Designing a minibinder against an ArsR/SmtB family regulator

The starting design is a 92-residue minibinder that rests its first two helices, and the loop between them, against its target, a metalloregulator ArsR/SmtB family transcription factor.

Target sequence: MPKDLNCCSPLSDQRLSKPNTEQLAVGFAALSDPIRLKVFNIIASSPTEEVCACNLVKPVGRSQPTVSHHLKVLREAGLITSTKRGTWVWYRINTDRLSELRDVLR

Starting design: MTLEEVIEELKEAMEFELDPEDVAQFGQNYADDEDEEVRRLNRDLLRLINEAEEEDGEVDRRALIRIIIRVIRRHVDDEDGAAVIRELEALL

Predicted complex (target, then binder):
């Protein structure tokens, strides 16, 4: 299949504005910690697409305040969302936000 | 969990600047712990956070630290409790 292999072809149709670059960098920075990535991966790999806060501490293998800290960083970066159901908070991946990060790397 | 571990984790939560919802998650997680003293401490923690939210609406960081100090003072009557209280007071 013929394909344009021109090394000067852009990988993206649009250049990022300064606010978009800063916003995207926040997302990538949030994933750049090994423990935080593990927390993210546990949520992302959940069969129900949601994980209760009560079920995250043991598989991460860190103190609950440490896990809560990483969840806060992920949520503030927009990578996960939370819903309170009774006394427990449930987390899920923000798939729109994740797609924004993925699209930069295509 | 032991009481010593609980109070060290509550201190860690304040060092991370976790909000009242996160501390309430902590309290809820250990409100049914097998250790009676851990259960009593964490149920008291939950009650005080809920009462403060009902009275004042939003619980700020200083109010949260003061709640944690009160709970430790009530439930941990030893040098470990006193040491953690001093460290929490330094965050005020």
């Amino acid at each position: 299949m013929p394909k344009d292999l021109n090394c000067c072809s852009p990988l993206s149709d649009q250049r990022l504005s300064k606010p978009n670059t800063e916003q995207l960098a926040v997302g990538f920075a949030a994933l750049s910690d090994p423990i935080r990535l593990k927390v993210f991966n546990i949520i992302a790999s959940s069969p129900t697409e949601e994980v209760c806060a009560c079920n995250l501490v043991k598989p991460v293998g860190r103190s609950q305040p440490t896990v809560s800290h990483h969840l806060k960083v992920l949520r503030e970066a927009g990578l996960i969302t939370s819903t309170k159901r009774g006394t427990w908070v449930w987390y899920r991946i923000n798939t729109d936000r994740l797609s924004e990060l993925r699209d930069v790397l295509r | 969990m032991t009481l010593e571990e609980v109070i060290e984790e509550l201190k860690e939560a304040m060092e991370f600047e976790l909000d009242p919802e996160d501390v309430a998650q902590f309290g809820q997680n250990y409100a049914d712990d097998e250790d009676e003293e851990v259960r009593r401490l964490n149920r008291d923690l939950l009650r005080l956070i809920n009462e403060a939210e009902e009275e004042d609406g939003e619980v700020d960081r200083r109010a949260l630290i003061r709640i944690i100090i009160r709970v430790i003072r009530r439930h941990v009557d030893d040098e470990d409790g006193a040491a953690v209280i001093r460290e929490l007071e330094a965050l005020l």

The binder's first helix and loop gather around P65 on a target helix, while its second helix reaches from target Q64 to the strand carrying W88 and V89. However plausible, the structures and binding effects described here are predictions, not measurements. Each step makes substitutions in the template, meaning the best binder so far.

Q: Binder A13, in the first helix, touches target P65, and binder L18, in the loop, touches target P65, S68 and H69. How does A13E/L18Y fare against the template?

A: It is predicted to fare far worse, with no reliable placement on the target. A new charge or a bulkier loop may fit poorly around target P65, but the effects cannot be separated.

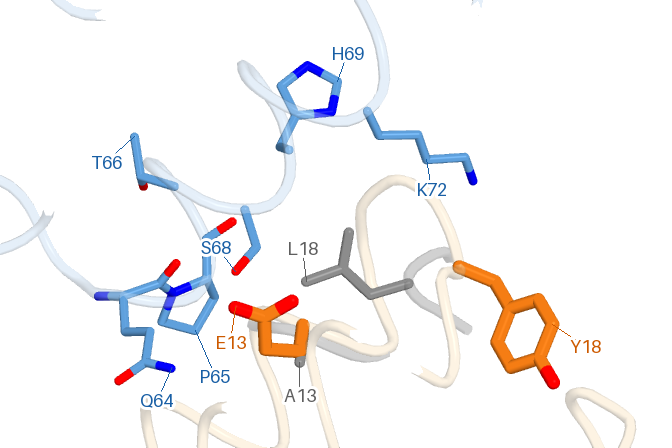
A13E/L18Y laid onto the template's pose near target P65, S68 and H69, with old side chains gray, new ones orange and target residues blue. Only one of the repeated predictions is pictured each time, with dashes for its possible hydrogen bonds; the discussion ignores those that don't recur across predictions.

Q: Binder Q28, in the second helix, lies against target T87 and W88. Does Q28N give the target a stronger partner?

A: No, a much weaker one is predicted. N28 keeps both contacts and hydrogen-bonds to the target T87 backbone, but the first helix loses contacts with target S63, P65 and T66. The shorter side chain may pull the binder out of position.

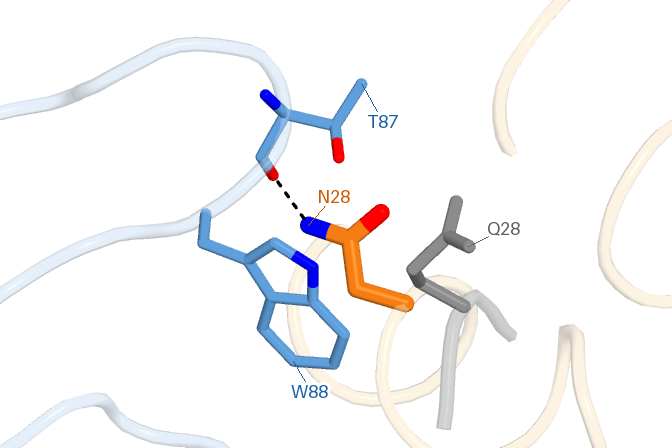
Q28N beside target T87 and W88.

Q: In the second helix, binder E21 touches target V89, while binder N29 hydrogen-bonds to target Q64 and touches target W88. Should I prioritize E21D/N29Q?

A: Yes, predicted binding rises, and this becomes the template. D21 forms a salt bridge with target K84, while Q29 stays against target W88 but loses the hydrogen bond. The charge pair plausibly helps, though neither substitution is tested alone.

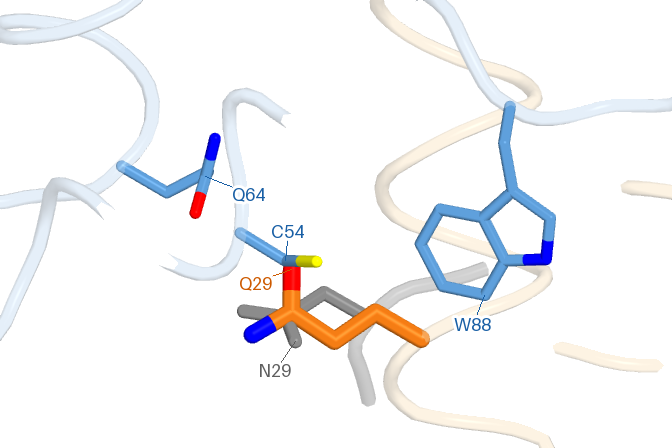
N29Q beside target C54, Q64 and W88.

Q: In the second helix, binder A24 grazes target T87, and binder F26 rests on target Q64, P65 and S68. How does A24L/F26S compare with the template?

A: Far worse in the prediction, which finds no convincing complex. Serine probably leaves a gap where the ring meets the target helix, although the leucine may also contribute.

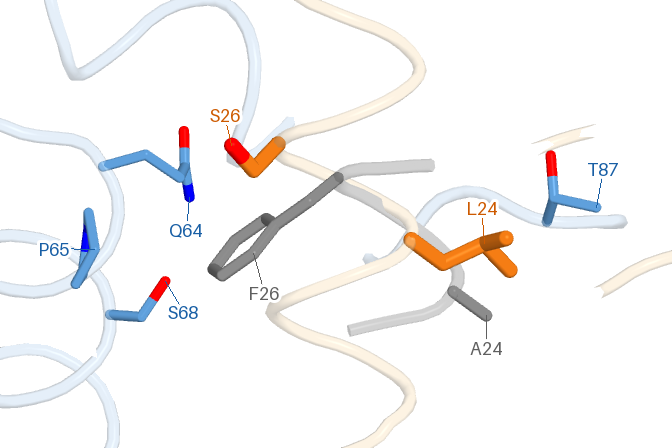
A24L/F26S with target Q64, P65, S68 and T87.

Q: Binder E9, in the first helix, touches target P65, and binder Q29 touches target W88. Is E9M/Q29Y a stronger partner?

A: No, a roughly equivalent one is predicted, so the template stays. M9 still meets target P65, and Y29 touches target C54 as well as W88. Both positions seem to tolerate some change.

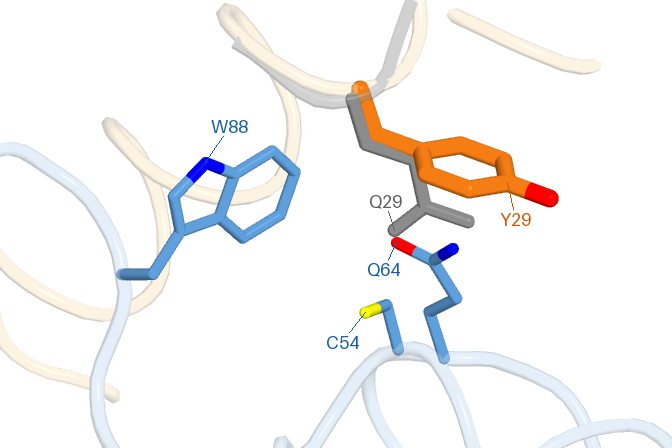
Q29Y beside target C54, Q64 and W88.

Q: Binder Q25, in the second helix, lies on target W88 and V89 and hydrogen-bonds to the latter's backbone. Binder Q28 meets target T87 and W88. Does Q25W/Q28Y deserve priority?

A: No, expected binding falls sharply, and no dependable pose emerges. Large rings may crowd the target strand and sacrifice the glutamine's hydrogen bond.

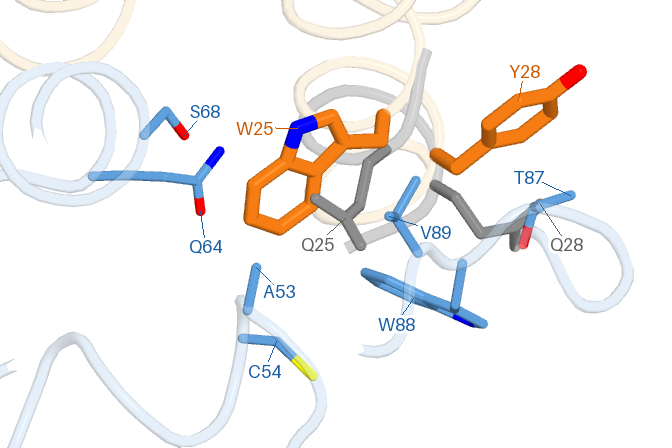
Q25W/Q28Y with target T87, W88 and V89.

Q: Binder E9 contacts target P65, and binder Q28 contacts target T87 and W88. How does E9R/Q28E fare?

A: It is predicted to do far worse, and its position is uncertain. Glutamate has glutamine's length, so charge may be the problem at 28, though the charge reversal at 9 could also be responsible.

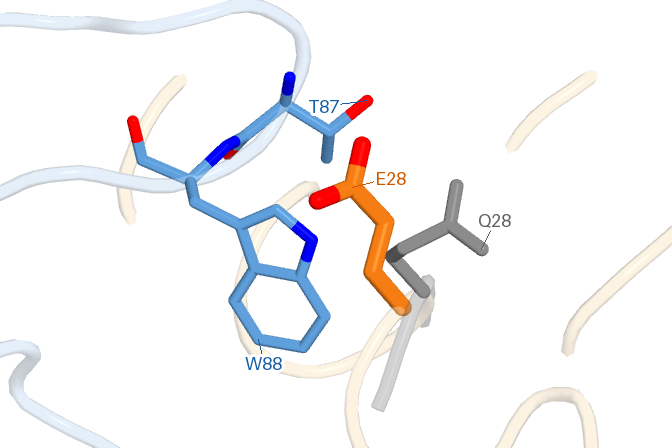
Q28E laid onto the template's pose beside target T87 and W88.

Q: Binder D21 pairs with target K84, and binder F26 covers target Q64, P65 and S68. Does D21E/F26T make a stronger partner?

A: No, a weaker one, as modelled. E21 returns to target V89 without the salt bridge, and T26 only brushes target Q64 and P65. These losses likely outweigh gains elsewhere, including a hydrogen bond from binder Q28 to target T87.

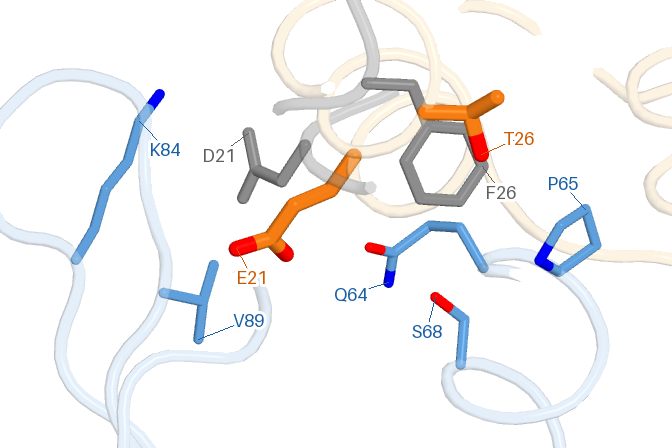
D21E/F26T with target Q64, P65, K84 and V89.

Q: Binder F16, in the first helix, spans target P65, T66 and H69. Should I prioritize F16I?

A: No, predicted binding falls. I16 no longer reaches target T66, and binder E17 loses its backbone hydrogen bond to target K72. A flat ring seems to cover this surface better than a shorter, branched side chain.

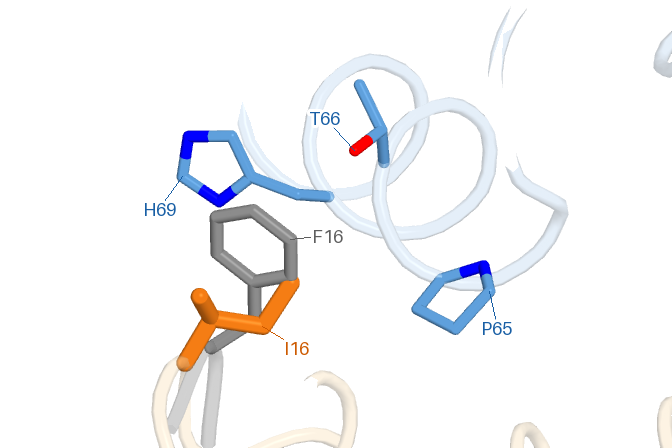
F16I beside target P65, T66 and H69.

Q: Binder A13 now only skims target P65, and binder L46, in the third helix, hardly reaches target T87. How does A13L/L46Y compare?

A: Its computed binding is worse. Both new side chains make fuller contact with those residues, and binder Q29 hydrogen-bonds to the target C54 backbone, so the contacts do not explain the decline.

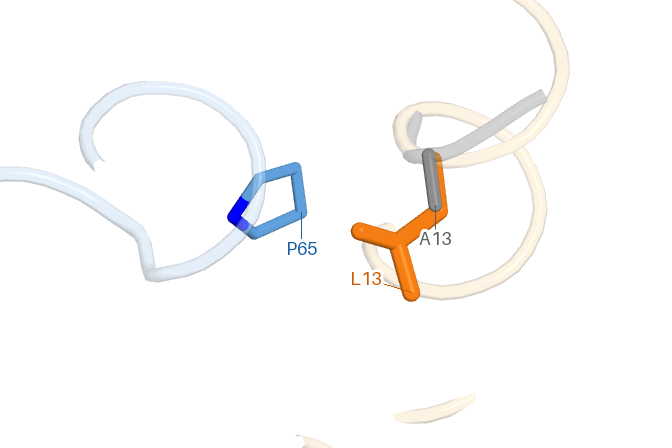
A13L beside target P65.

Q: Binder F26 sits against target Q64, P65 and S68, and binder Q29 against target W88. Is F26W/Q29S a stronger partner?

A: No, it is predicted to be weaker. Both new residues hydrogen-bond to target Q64, but their positions lose contact with target S68 and W88. The new bonds may not repay the lost packing.

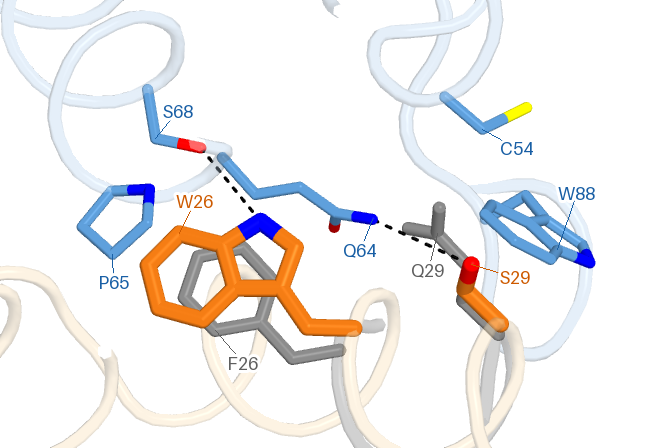
F26W/Q29S with target Q64, P65, S68 and W88.

Q: Binder E9 meets target P65, and binder Q29 meets target W88. Is E9I/Q29V worth prioritizing?

A: No, modelled binding drops steeply, leaving no trustworthy pose. Both replacements branch close to the backbone, which helices tend to disfavor, and valine may pack poorly against target W88.

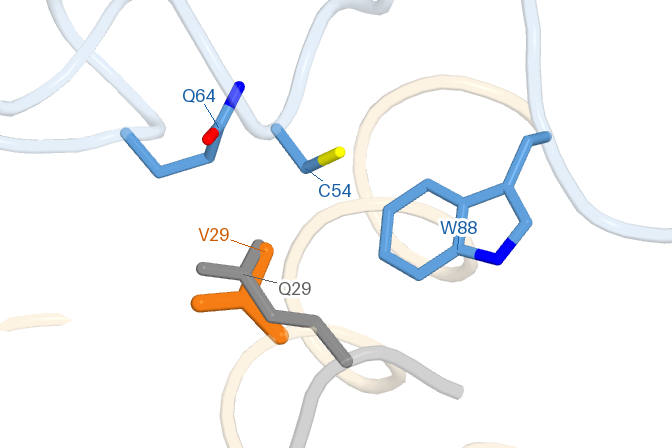
Q29V with target C54, Q64 and W88.

Q: Binder E9 touches target P65, and binder D21 forms the salt bridge with target K84. How does E9I/D21N fare?

A: It is predicted to fare worse. I9 still touches target P65, while neutral N21 hydrogen-bonds to target K84, probably a poorer link than the charge pair. Since a pose survives with I9 here, valine likely contributes to the previous step's larger loss.

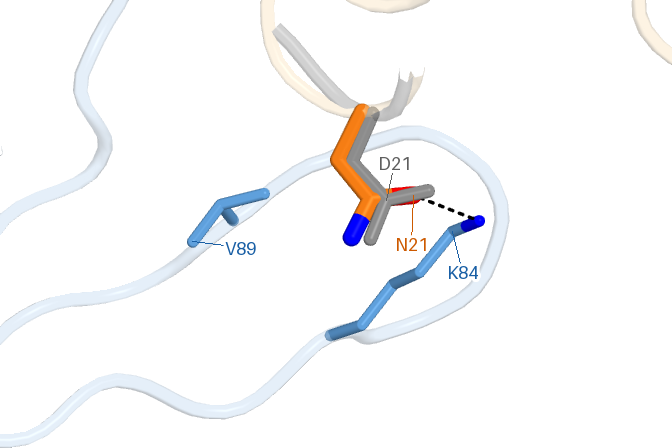
D21N beside target K84 and V89.

Q: Binder F16 lies across target P65, T66 and H69. Does F16Y give the target a stronger partner?

A: No, predicted binding is about equal, and the template stays. Y16 keeps those contacts and adds a backbone hydrogen bond to target K72. The ring appears to matter more than the hydroxyl.

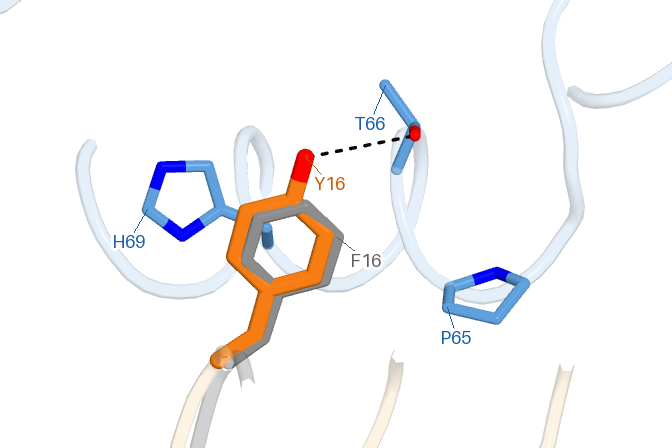
F16Y beside target P65, T66 and H69.

Q: Binder F16 contacts target P65, T66 and H69, and binder Q29 contacts target W88. Should F16I/Q29R take priority?

A: No, expected binding falls greatly. I16 retains only target P65, while R29 leaves target W88 to touch target V57 and hydrogen-bond to the target C54 backbone. The drop exceeds that of F16I alone, suggesting that arginine adds a cost.

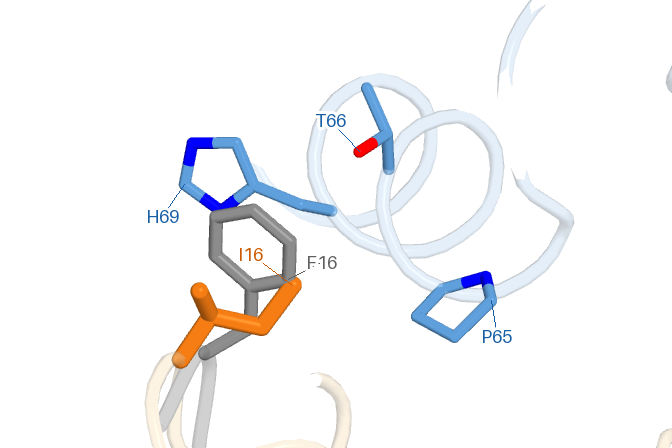
F16I with target P65, T66 and H69.

Q: Binder A13 makes only glancing contact with target P65. How does A13F compare with the template?

A: It is predicted to fare better and becomes the template. F13 lies against target Q64 and P65, binder L18 gains target K72, and binder F26 gives up target P65. The ring probably fills space that alanine leaves open. The earlier leucine also reaches target P65, so either shape matters or L46Y masks a benefit.

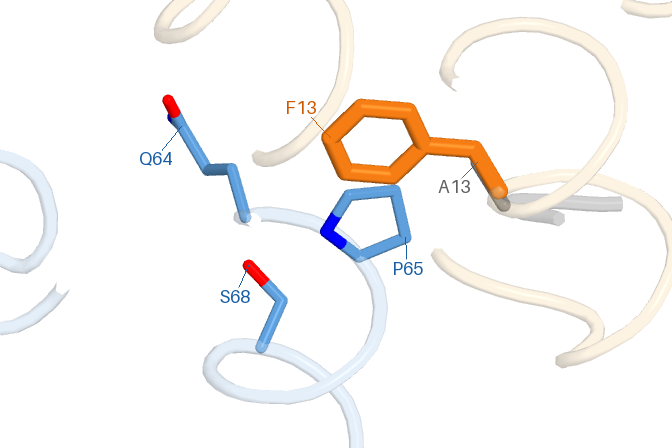
A13F beside target Q64, P65 and S68.

Q: Binder F26 now rests on target Q64, and binder Q28 on target T87 and W88. Is F26Y/Q28N a stronger partner?

A: No, a far weaker one is predicted, with no settled placement. Q28N alone is costly in the starting design and could account for this, leaving the tyrosine's effect unknown.

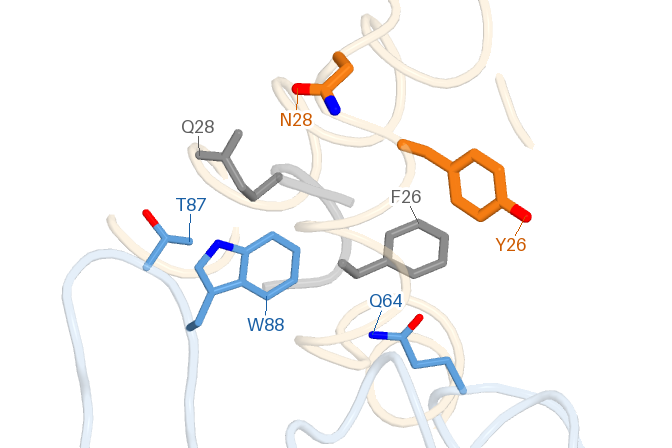
F26Y/Q28N laid onto the template's pose near target Q64, T87 and W88.

Q: Binder F16 covers target P65, T66 and H69, and binder Q28 meets target T87 and W88. Should I prioritize F16Y/Q28N?

A: No, computed binding falls sharply. Both positions keep their contacts, N28 hydrogen-bonds to target T87, and binder D19 gains a salt bridge with target R75. However, binder D21 no longer lies against target K84, and binder Q29 loses a hydrogen bond that this template makes to target Q64. Given how each substitution behaves alone, Q28N is the likelier cause.

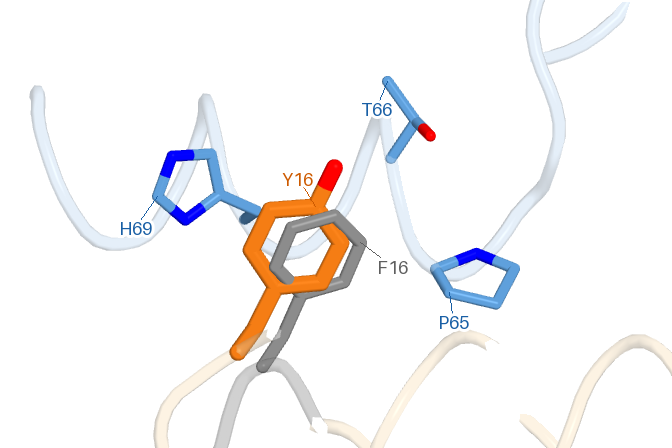
F16Y with target P65, T66 and H69.

The best design overall carries A13F/E21D/N29Q. It is predicted to bind better than the start, with a confidently modelled interface.

Final design: MTLEEVIEELKEFMEFELDPDDVAQFGQQYADDEDEEVRRLNRDLLRLINEAEEEDGEVDRRALIRIIIRVIRRHVDDEDGAAVIRELEALL

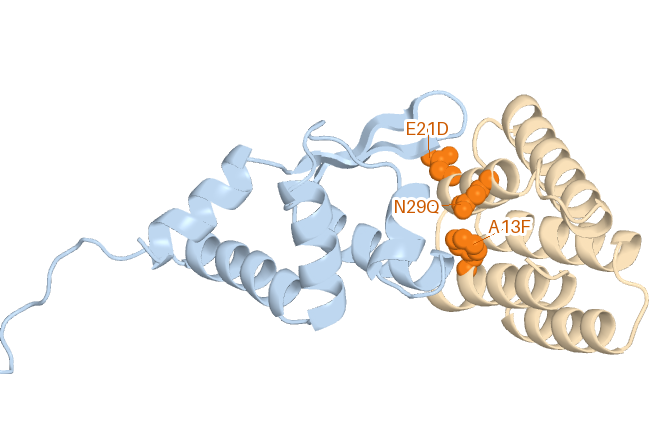
The final complex, with the target pale blue, the binder pale orange and the A13F/E21D/N29Q side chains as orange spheres.

The predictions favor a binder that surrounds target Q64 and P65 with nonpolar side chains: phenylalanine at 13, phenylalanine or tyrosine at 16, and probably L18 and F26, which are only ever changed alongside other positions. Hydrogen bonds from binder E12 to target S63 and from the binder E17 backbone to target K72 border this patch.

Around the target's strands, they favor aspartate at 21 to pair with target K84, and glutamines at 25, 28 and 29 against target W88, with binder Q25 bonding to the target V89 backbone. Methionine at 9 and tyrosine at 29 are tolerated together. The clearest things to avoid are asparagine at 28 and isoleucine at 16. Paired substitutions also caution against small residues at 26, large rings at 25 and 28, and valine or arginine at 29. An extra hydrogen bond alone is no sign of better predicted binding.